# Mutating a minibinder against bacterial ribonuclease H

The target is bacterial ribonuclease H: MSHVIIHTDGACKGNPGPGGWGAILQTGGGHEKELWGGEPLTTNNRMELMGAIMALEALTRPCRVDLHTDSKYVMQGITEWIRGWKARGWKTADKKPVKNDDLWRRLDEARARHDVKWHWVKGHAGHALNERADQLANRGVEEMRAAR

The starting binder: LIPGLTREEIDAIAQDLLPLLVEISDNGERDFDSTRGRLRRAGASPGLIASLNAAQAEFRATLARAKRIVEELRQQ

All structures and binding outcomes here were computed, and none was measured in an experiment.

## Round 1: Pro19Ala and Glu23Tyr

These mutations sharply reduced predicted binding relative to the starting design, which remained the template. In the binder's first helix, Pro19 had rested against target Trp81 and Trp85, and Glu23 had formed a salt bridge with target Lys99. The variant could not be placed reliably on the target. Alanine offers the tryptophans less surface and tyrosine lacks the negative charge, so either could have been responsible.

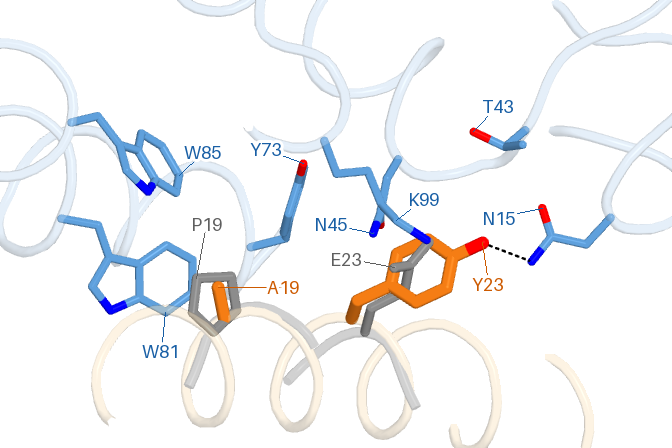
Pro19Ala and Glu23Tyr near target Trp81, Trp85 and Lys99, with old side chains in gray, new ones in orange and target residues in blue. The close-ups each come from a single predicted structure, whose polar contacts are dashed; the text goes by what most predictions agree on, which may be fewer bonds.

## Round 2: Glu8Asp and Asp26Gln

This pair yielded a binder predicted to grip much less firmly than the template. Binder Glu8 had only grazed target Arg88, as had Asp26 with target Lys72 and Tyr73, yet the variant had no dependable binding position. Removing a negative charge near the lysine may have mattered, but such faint contacts hardly explain so large a loss.

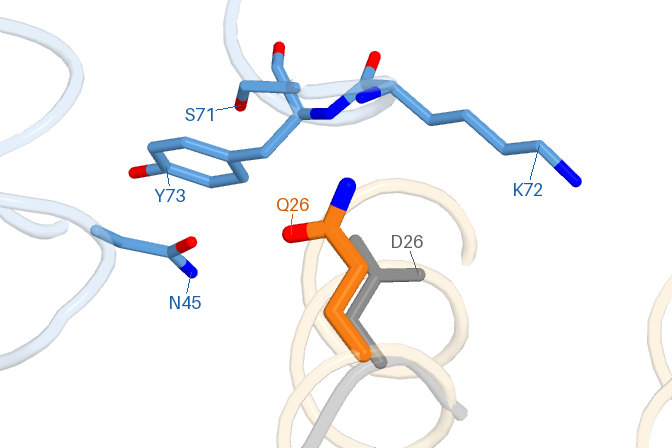
Asp26Gln, laid onto the template's pose, near target Ser71, Lys72 and Tyr73.

## Round 3: Asn27Glu and Arg30Lys

With these two in the sequence, predicted affinity was lower, and the template stood. Binder Glu27 kept asparagine's hydrogen bond to target Asn15, and Lys30 lay against target Asn44 as arginine had. The same partners were engaged before and after, so the contacts don't account for the decline.

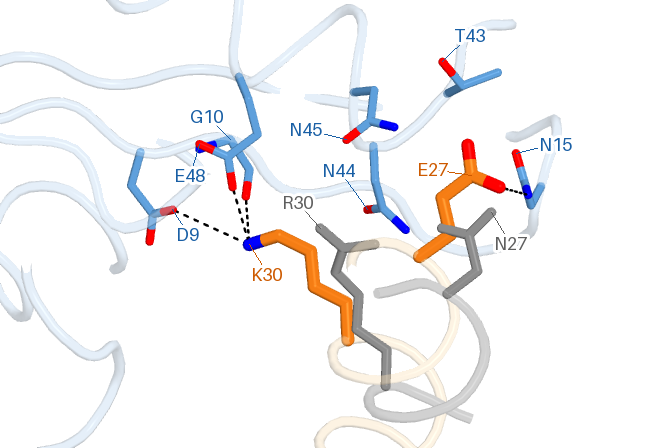
Asn27Glu and Arg30Lys near target Asn15, Asn44 and Asn45.

## Round 4: Ala12Ser and Val22Leu

This variant's modelled binding was far weaker than the template's. Binder Ala12 had touched target Ala93, while Val22 had nestled against target Lys72, Tyr73 and Trp81. No trustworthy complex emerged after the change. Leucine is also hydrophobic but reaches farther than valine, so crowding is plausible, although serine's added polarity could also have hurt.

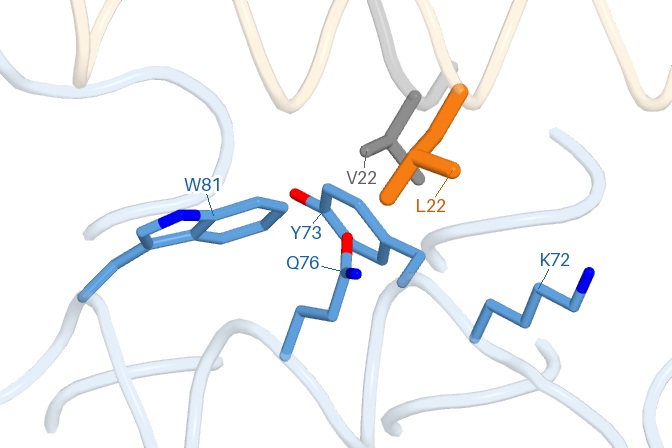
Val22Leu among target Lys72, Tyr73, Gln76 and Trp81.

## Round 5: Gln15Arg and Leu18Lys

The effect here was a steep drop in predicted binding, with the variant's position left uncertain. Binder Gln15 had hydrogen-bonded to the backbone of target Trp81 and lain against Trp81, Gly84 and Trp85. Binder Leu18 had also touched Trp81. Both replacements are long and positively charged, which may suit a patch bordered by target Arg88 poorly.

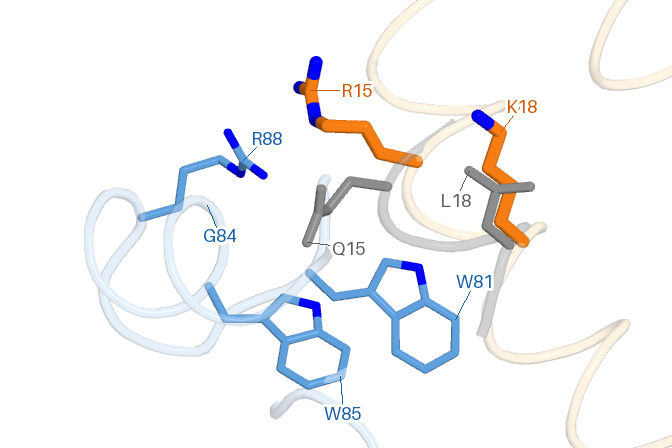
Gln15Arg and Leu18Lys near target Trp81, Gly84, Trp85 and Arg88.

## Round 6: Val22Glu and Asn27Leu

The resulting binder was expected to hold the target far more loosely than the template did, and it found no convincing fit. Glutamate put a charge where binder Val22 had met the rings of target Tyr73 and Trp81, probably a costly place to shed water. Leucine's side chain, meanwhile, cannot make the hydrogen bond that binder Asn27 had made to target Asn15.

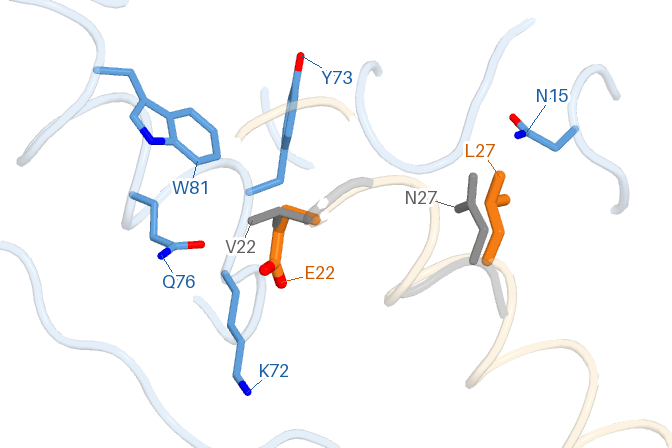
Val22Glu and Asn27Leu near target Asn15, Lys72, Tyr73 and Trp81.

## Round 7: Asp16Met and Leu18Ile

Once these were introduced, computed affinity fell a long way, and the binder's placement became unreliable. Binder Asp16 had sat against target Thr92 and hydrogen-bonded to the backbone of Ala93, an interaction methionine is poorly equipped to replace. Isoleucine kept binder position 18 hydrophobic but moved the branch point of a side chain that had touched target Trp81. The two effects could not be separated.

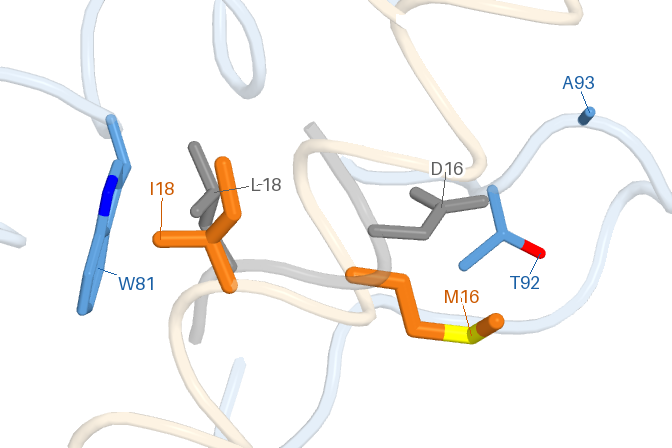
Asp16Met and Leu18Ile near target Trp81, Thr92 and Ala93.

## Round 8: Gln15Met and Asp16Ser

Predicted binding for this pair was weaker than for the template, and the modelled arrangement was doubtful. Methionine removed the amide with which binder Gln15 had bonded to the backbone of target Trp81. Serine can form hydrogen bonds, but it is uncharged and may have been too short to replace binder Asp16 at the backbone of target Ala93.

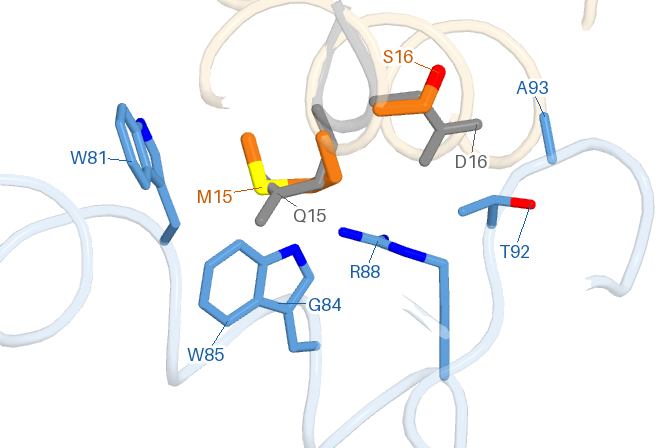
Gln15Met and Asp16Ser near target Trp81, Trp85, Thr92 and Ala93.

## Round 9: Gln15Phe and Asp26Glu

Together these improved predicted binding, and the variant became the template. Binder Phe15 gave up the backbone hydrogen bond but still covered target Trp81, Gly84 and Trp85, and it also reached Arg88. Where binder Asp26 had been marginal, Glu26 leaned on target Lys72 and hydrogen-bonded to the backbone of Lys72 and Tyr73. One extra methylene apparently brought the carboxylate within reach.

Elsewhere, binder Glu23 settled against target Lys99, and binder Glu71 no longer sat close to the like charge of target Glu80. Neither mutation was tried alone, so the gain belonged to the pair.

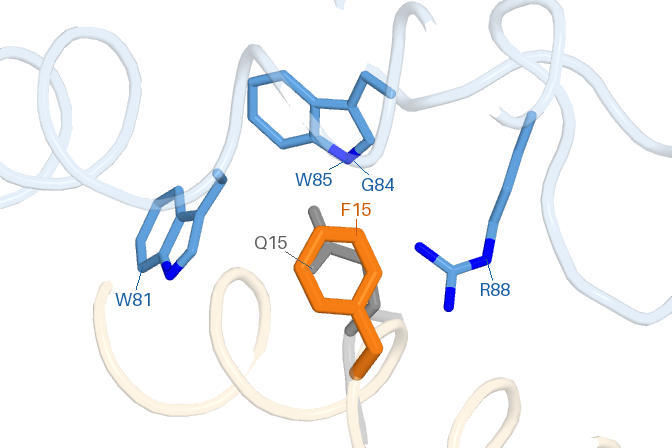
Gln15Phe beside target Trp81, Gly84, Trp85 and Arg88.

## Round 10: Val22Leu and Glu23Asp

This combination gave a much weaker predicted grip than the new template, with no well-defined complex. Binder Glu23 had been hydrogen-bonding to target Asn45 as well as pairing with Lys99. Aspartate keeps the charge but may have fallen short of these partners. Leucine again added bulk where binder Val22 had fitted against target Lys72, Tyr73 and Trp81.

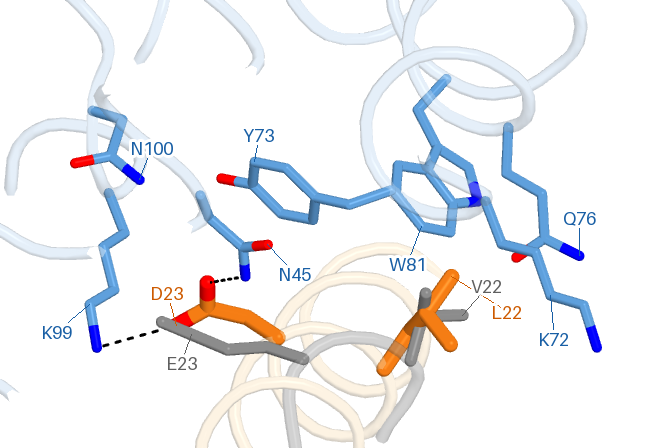
Val22Leu and Glu23Asp near target Asn45, Tyr73, Trp81 and Lys99.

## Round 11: Asn27Asp and Arg30Gln

With these mutations, expected affinity was much lower, and the variant could not be positioned with confidence. Binder Asn27 had bonded to target Asn15, and Arg30 had rested on target Asn44. Aspartate resembles asparagine in shape but lacks its hydrogen-bond donor, and glutamine is shorter than arginine. Both changes also made this end of the helix more negative, possibly to its cost.

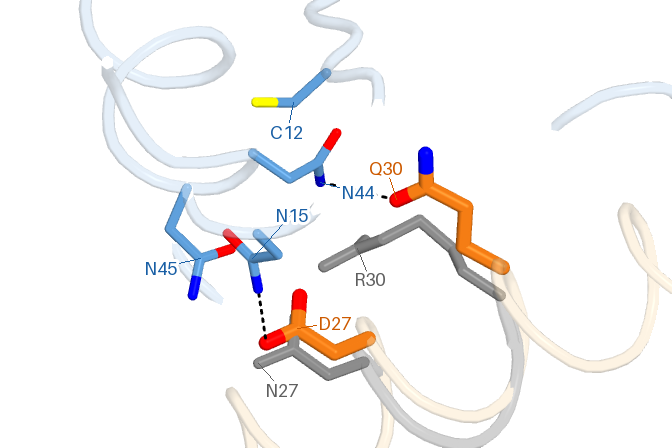
Asn27Asp and Arg30Gln near target Asn15, Asn44 and Asn45.

## Round 12: Val22Leu and Glu23Arg

Modelled binding was far below the template's, and no stable placement was found. Arginine turned binder Glu23's salt bridge with target Lys99 into a likely repulsion. Leucine at binder position 22 had now accompanied a large loss with three different partner mutations, which suggested a poor fit against target Tyr73 and Trp81 without proving it.

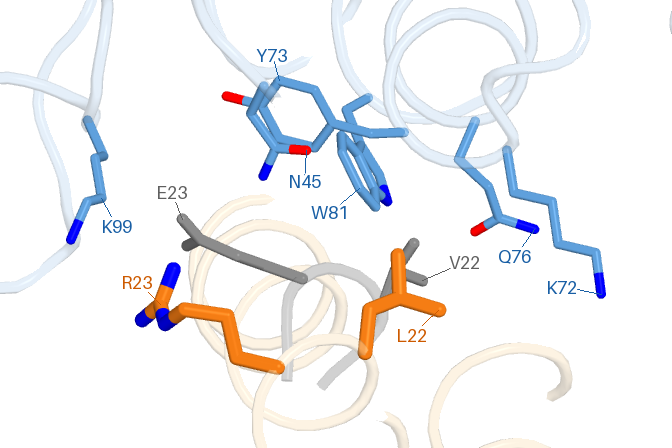
Val22Leu and Glu23Arg near target Lys72, Tyr73, Trp81 and Lys99.

## Round 13: Glu26Met and Asn27His

These changes cut predicted binding severely and left the docking uncertain. Methionine has roughly glutamate's reach but lacks the carboxylate with which binder Glu26 had engaged the backbone of target Lys72 and Tyr73. Histidine put a bulkier ring where binder Asn27 had bonded to target Asn15. Either could have disrupted this polar stretch of the interface.

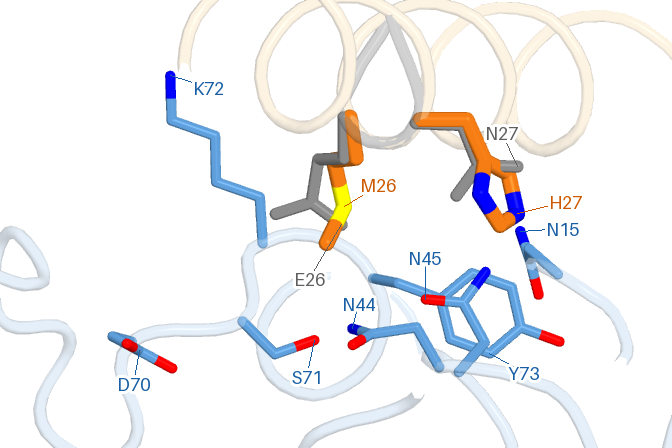
Glu26Met and Asn27His, laid onto the template's pose, near target Asn15, Lys72 and Tyr73.

## Round 14: Ala12Asp and Pro19Met

The pair produced a binder predicted to grip far less firmly, again without a credible complex. Binder Ala12 had been only lightly touching target Arg88 and Ala93, so its contacts say little about the effect of aspartate. Methionine is much longer than binder Pro19 and may not have fitted against target Trp81 and Trp85.

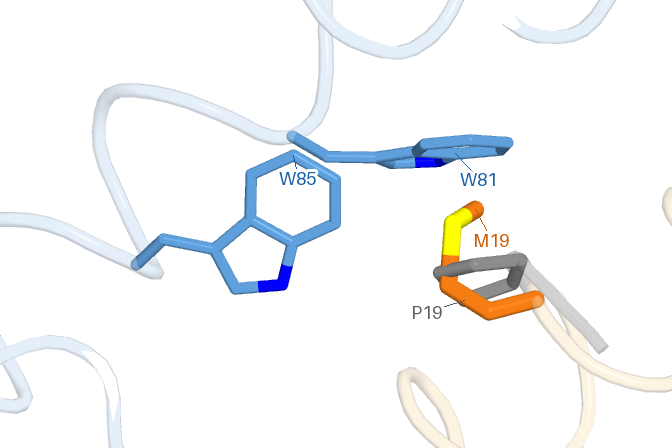
Pro19Met, laid onto the template's pose, beside target Trp81 and Trp85.

## Round 15: Leu18Asp and Glu58Ala

Once these were in place, predicted affinity was higher, and both were carried into the template. Binder Asp18 touched target Trp81 just as leucine had. Position 58, in the binder's second helix, had no persistent target contact before or after. The contacts don't explain the gain. Alanine might have stabilized its helix, but neither mutation was isolated.

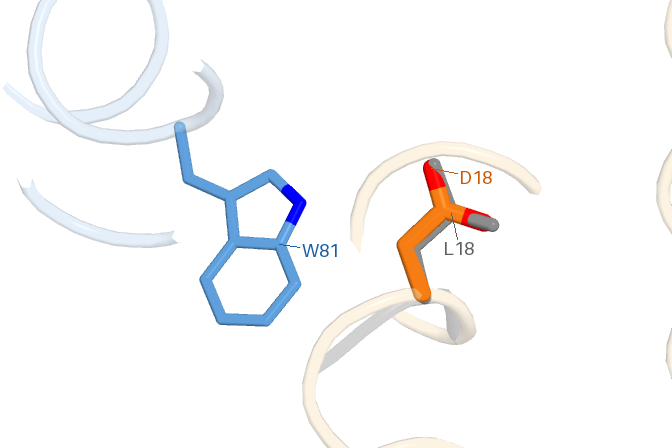
Leu18Asp beside target Trp81.

## Round 16: Phe15Gln and Pro19Val

This variant's computed binding was stronger than the template's, and it took over that role. Back at binder position 15, glutamine lost phenylalanine's contact with target Gly84 and Trp85. It stayed against Trp81, regained the bond to that residue's backbone and hydrogen-bonded to target Arg88. Binder Val19 touched Trp81 but, unlike proline, not Trp85. Valine also restores a backbone NH, which may have let the helix sit more comfortably.

Nearby, binder Ala12 closed against target Arg88, and binder Asp18 gained a hydrogen bond to Trp81, though it also came near the like charge of target Glu80. The added polar contacts plausibly outweighed the lost nonpolar ones.

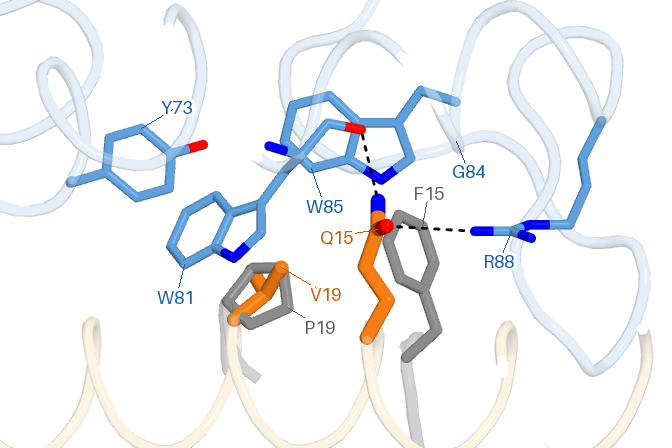
Phe15Gln and Pro19Val near target Trp81, Gly84, Trp85 and Arg88.

## Round 17: Leu1Pro and Gln75Arg

These mutations did essentially nothing to predicted binding, so the template was kept. Binder position 1 lies in the N-terminal loop and position 75 near the end of the second helix. Neither made lasting contact with the target in either version, consistent with the unchanged result.

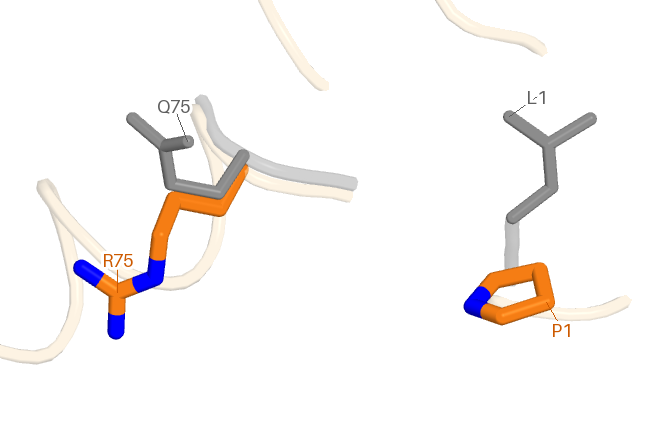
Leu1Pro and Gln75Arg, with no target residue close enough to be drawn.

## The best design and what the target wants

The best design came from round 16: LIPGLTREEIDAIAQDLDVLLVEISENGERDFDSTRGRLRRAGASPGLIASLNAAQAAFRATLARAKRIVEELRQQ

It differed from the start by Leu18Asp, Pro19Val, Asp26Glu and Glu58Ala. Its predicted binding was far stronger than the starting design's, and its interface was modelled with confidence.

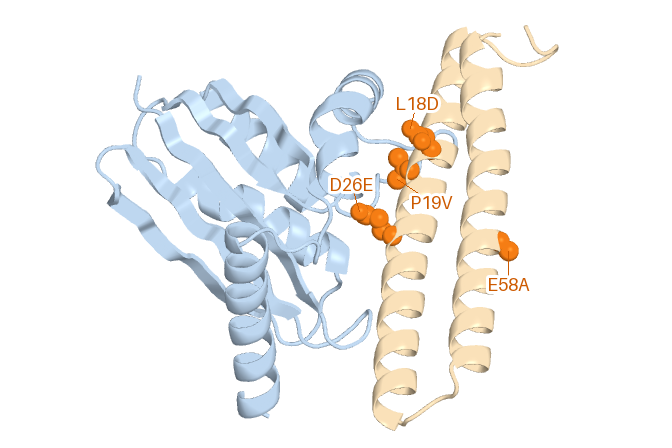
The whole final complex, with the target in pale blue, the binder in pale orange and the side chains that differ from the start as orange spheres.

The predictions favored a first helix that surrounds target Trp81 using binder positions 15, 18, 19 and 22. Compact nonpolar side chains suited 19 and 22, with valine at both in the best design. Positions 15 and 18 could be polar, with glutamine and aspartate each hydrogen-bonding to Trp81, although phenylalanine at 15 also appeared in an improved variant.

Around that core, the predictions favored acids of the right length: binder Asp16 for the backbone of target Ala93, Glu23 for target Lys99, and Glu26 for the backbone of target Lys72 and Tyr73. At the edges, binder Ala12 met target Arg88 and Ala93, Arg30 met target Asn44, and Arg74 in the second helix formed a salt bridge with target Glu80. Binder Asn27 was best left alone, though its bond to target Asn15 was not evident in the final model.

The predictions argued against long side chains at binder positions 19 and 22, positive charge at 15, 18 or 23, and removing the acids at 16, 23 or 26. Because every round changed two residues, these preferences are inferences from pairs.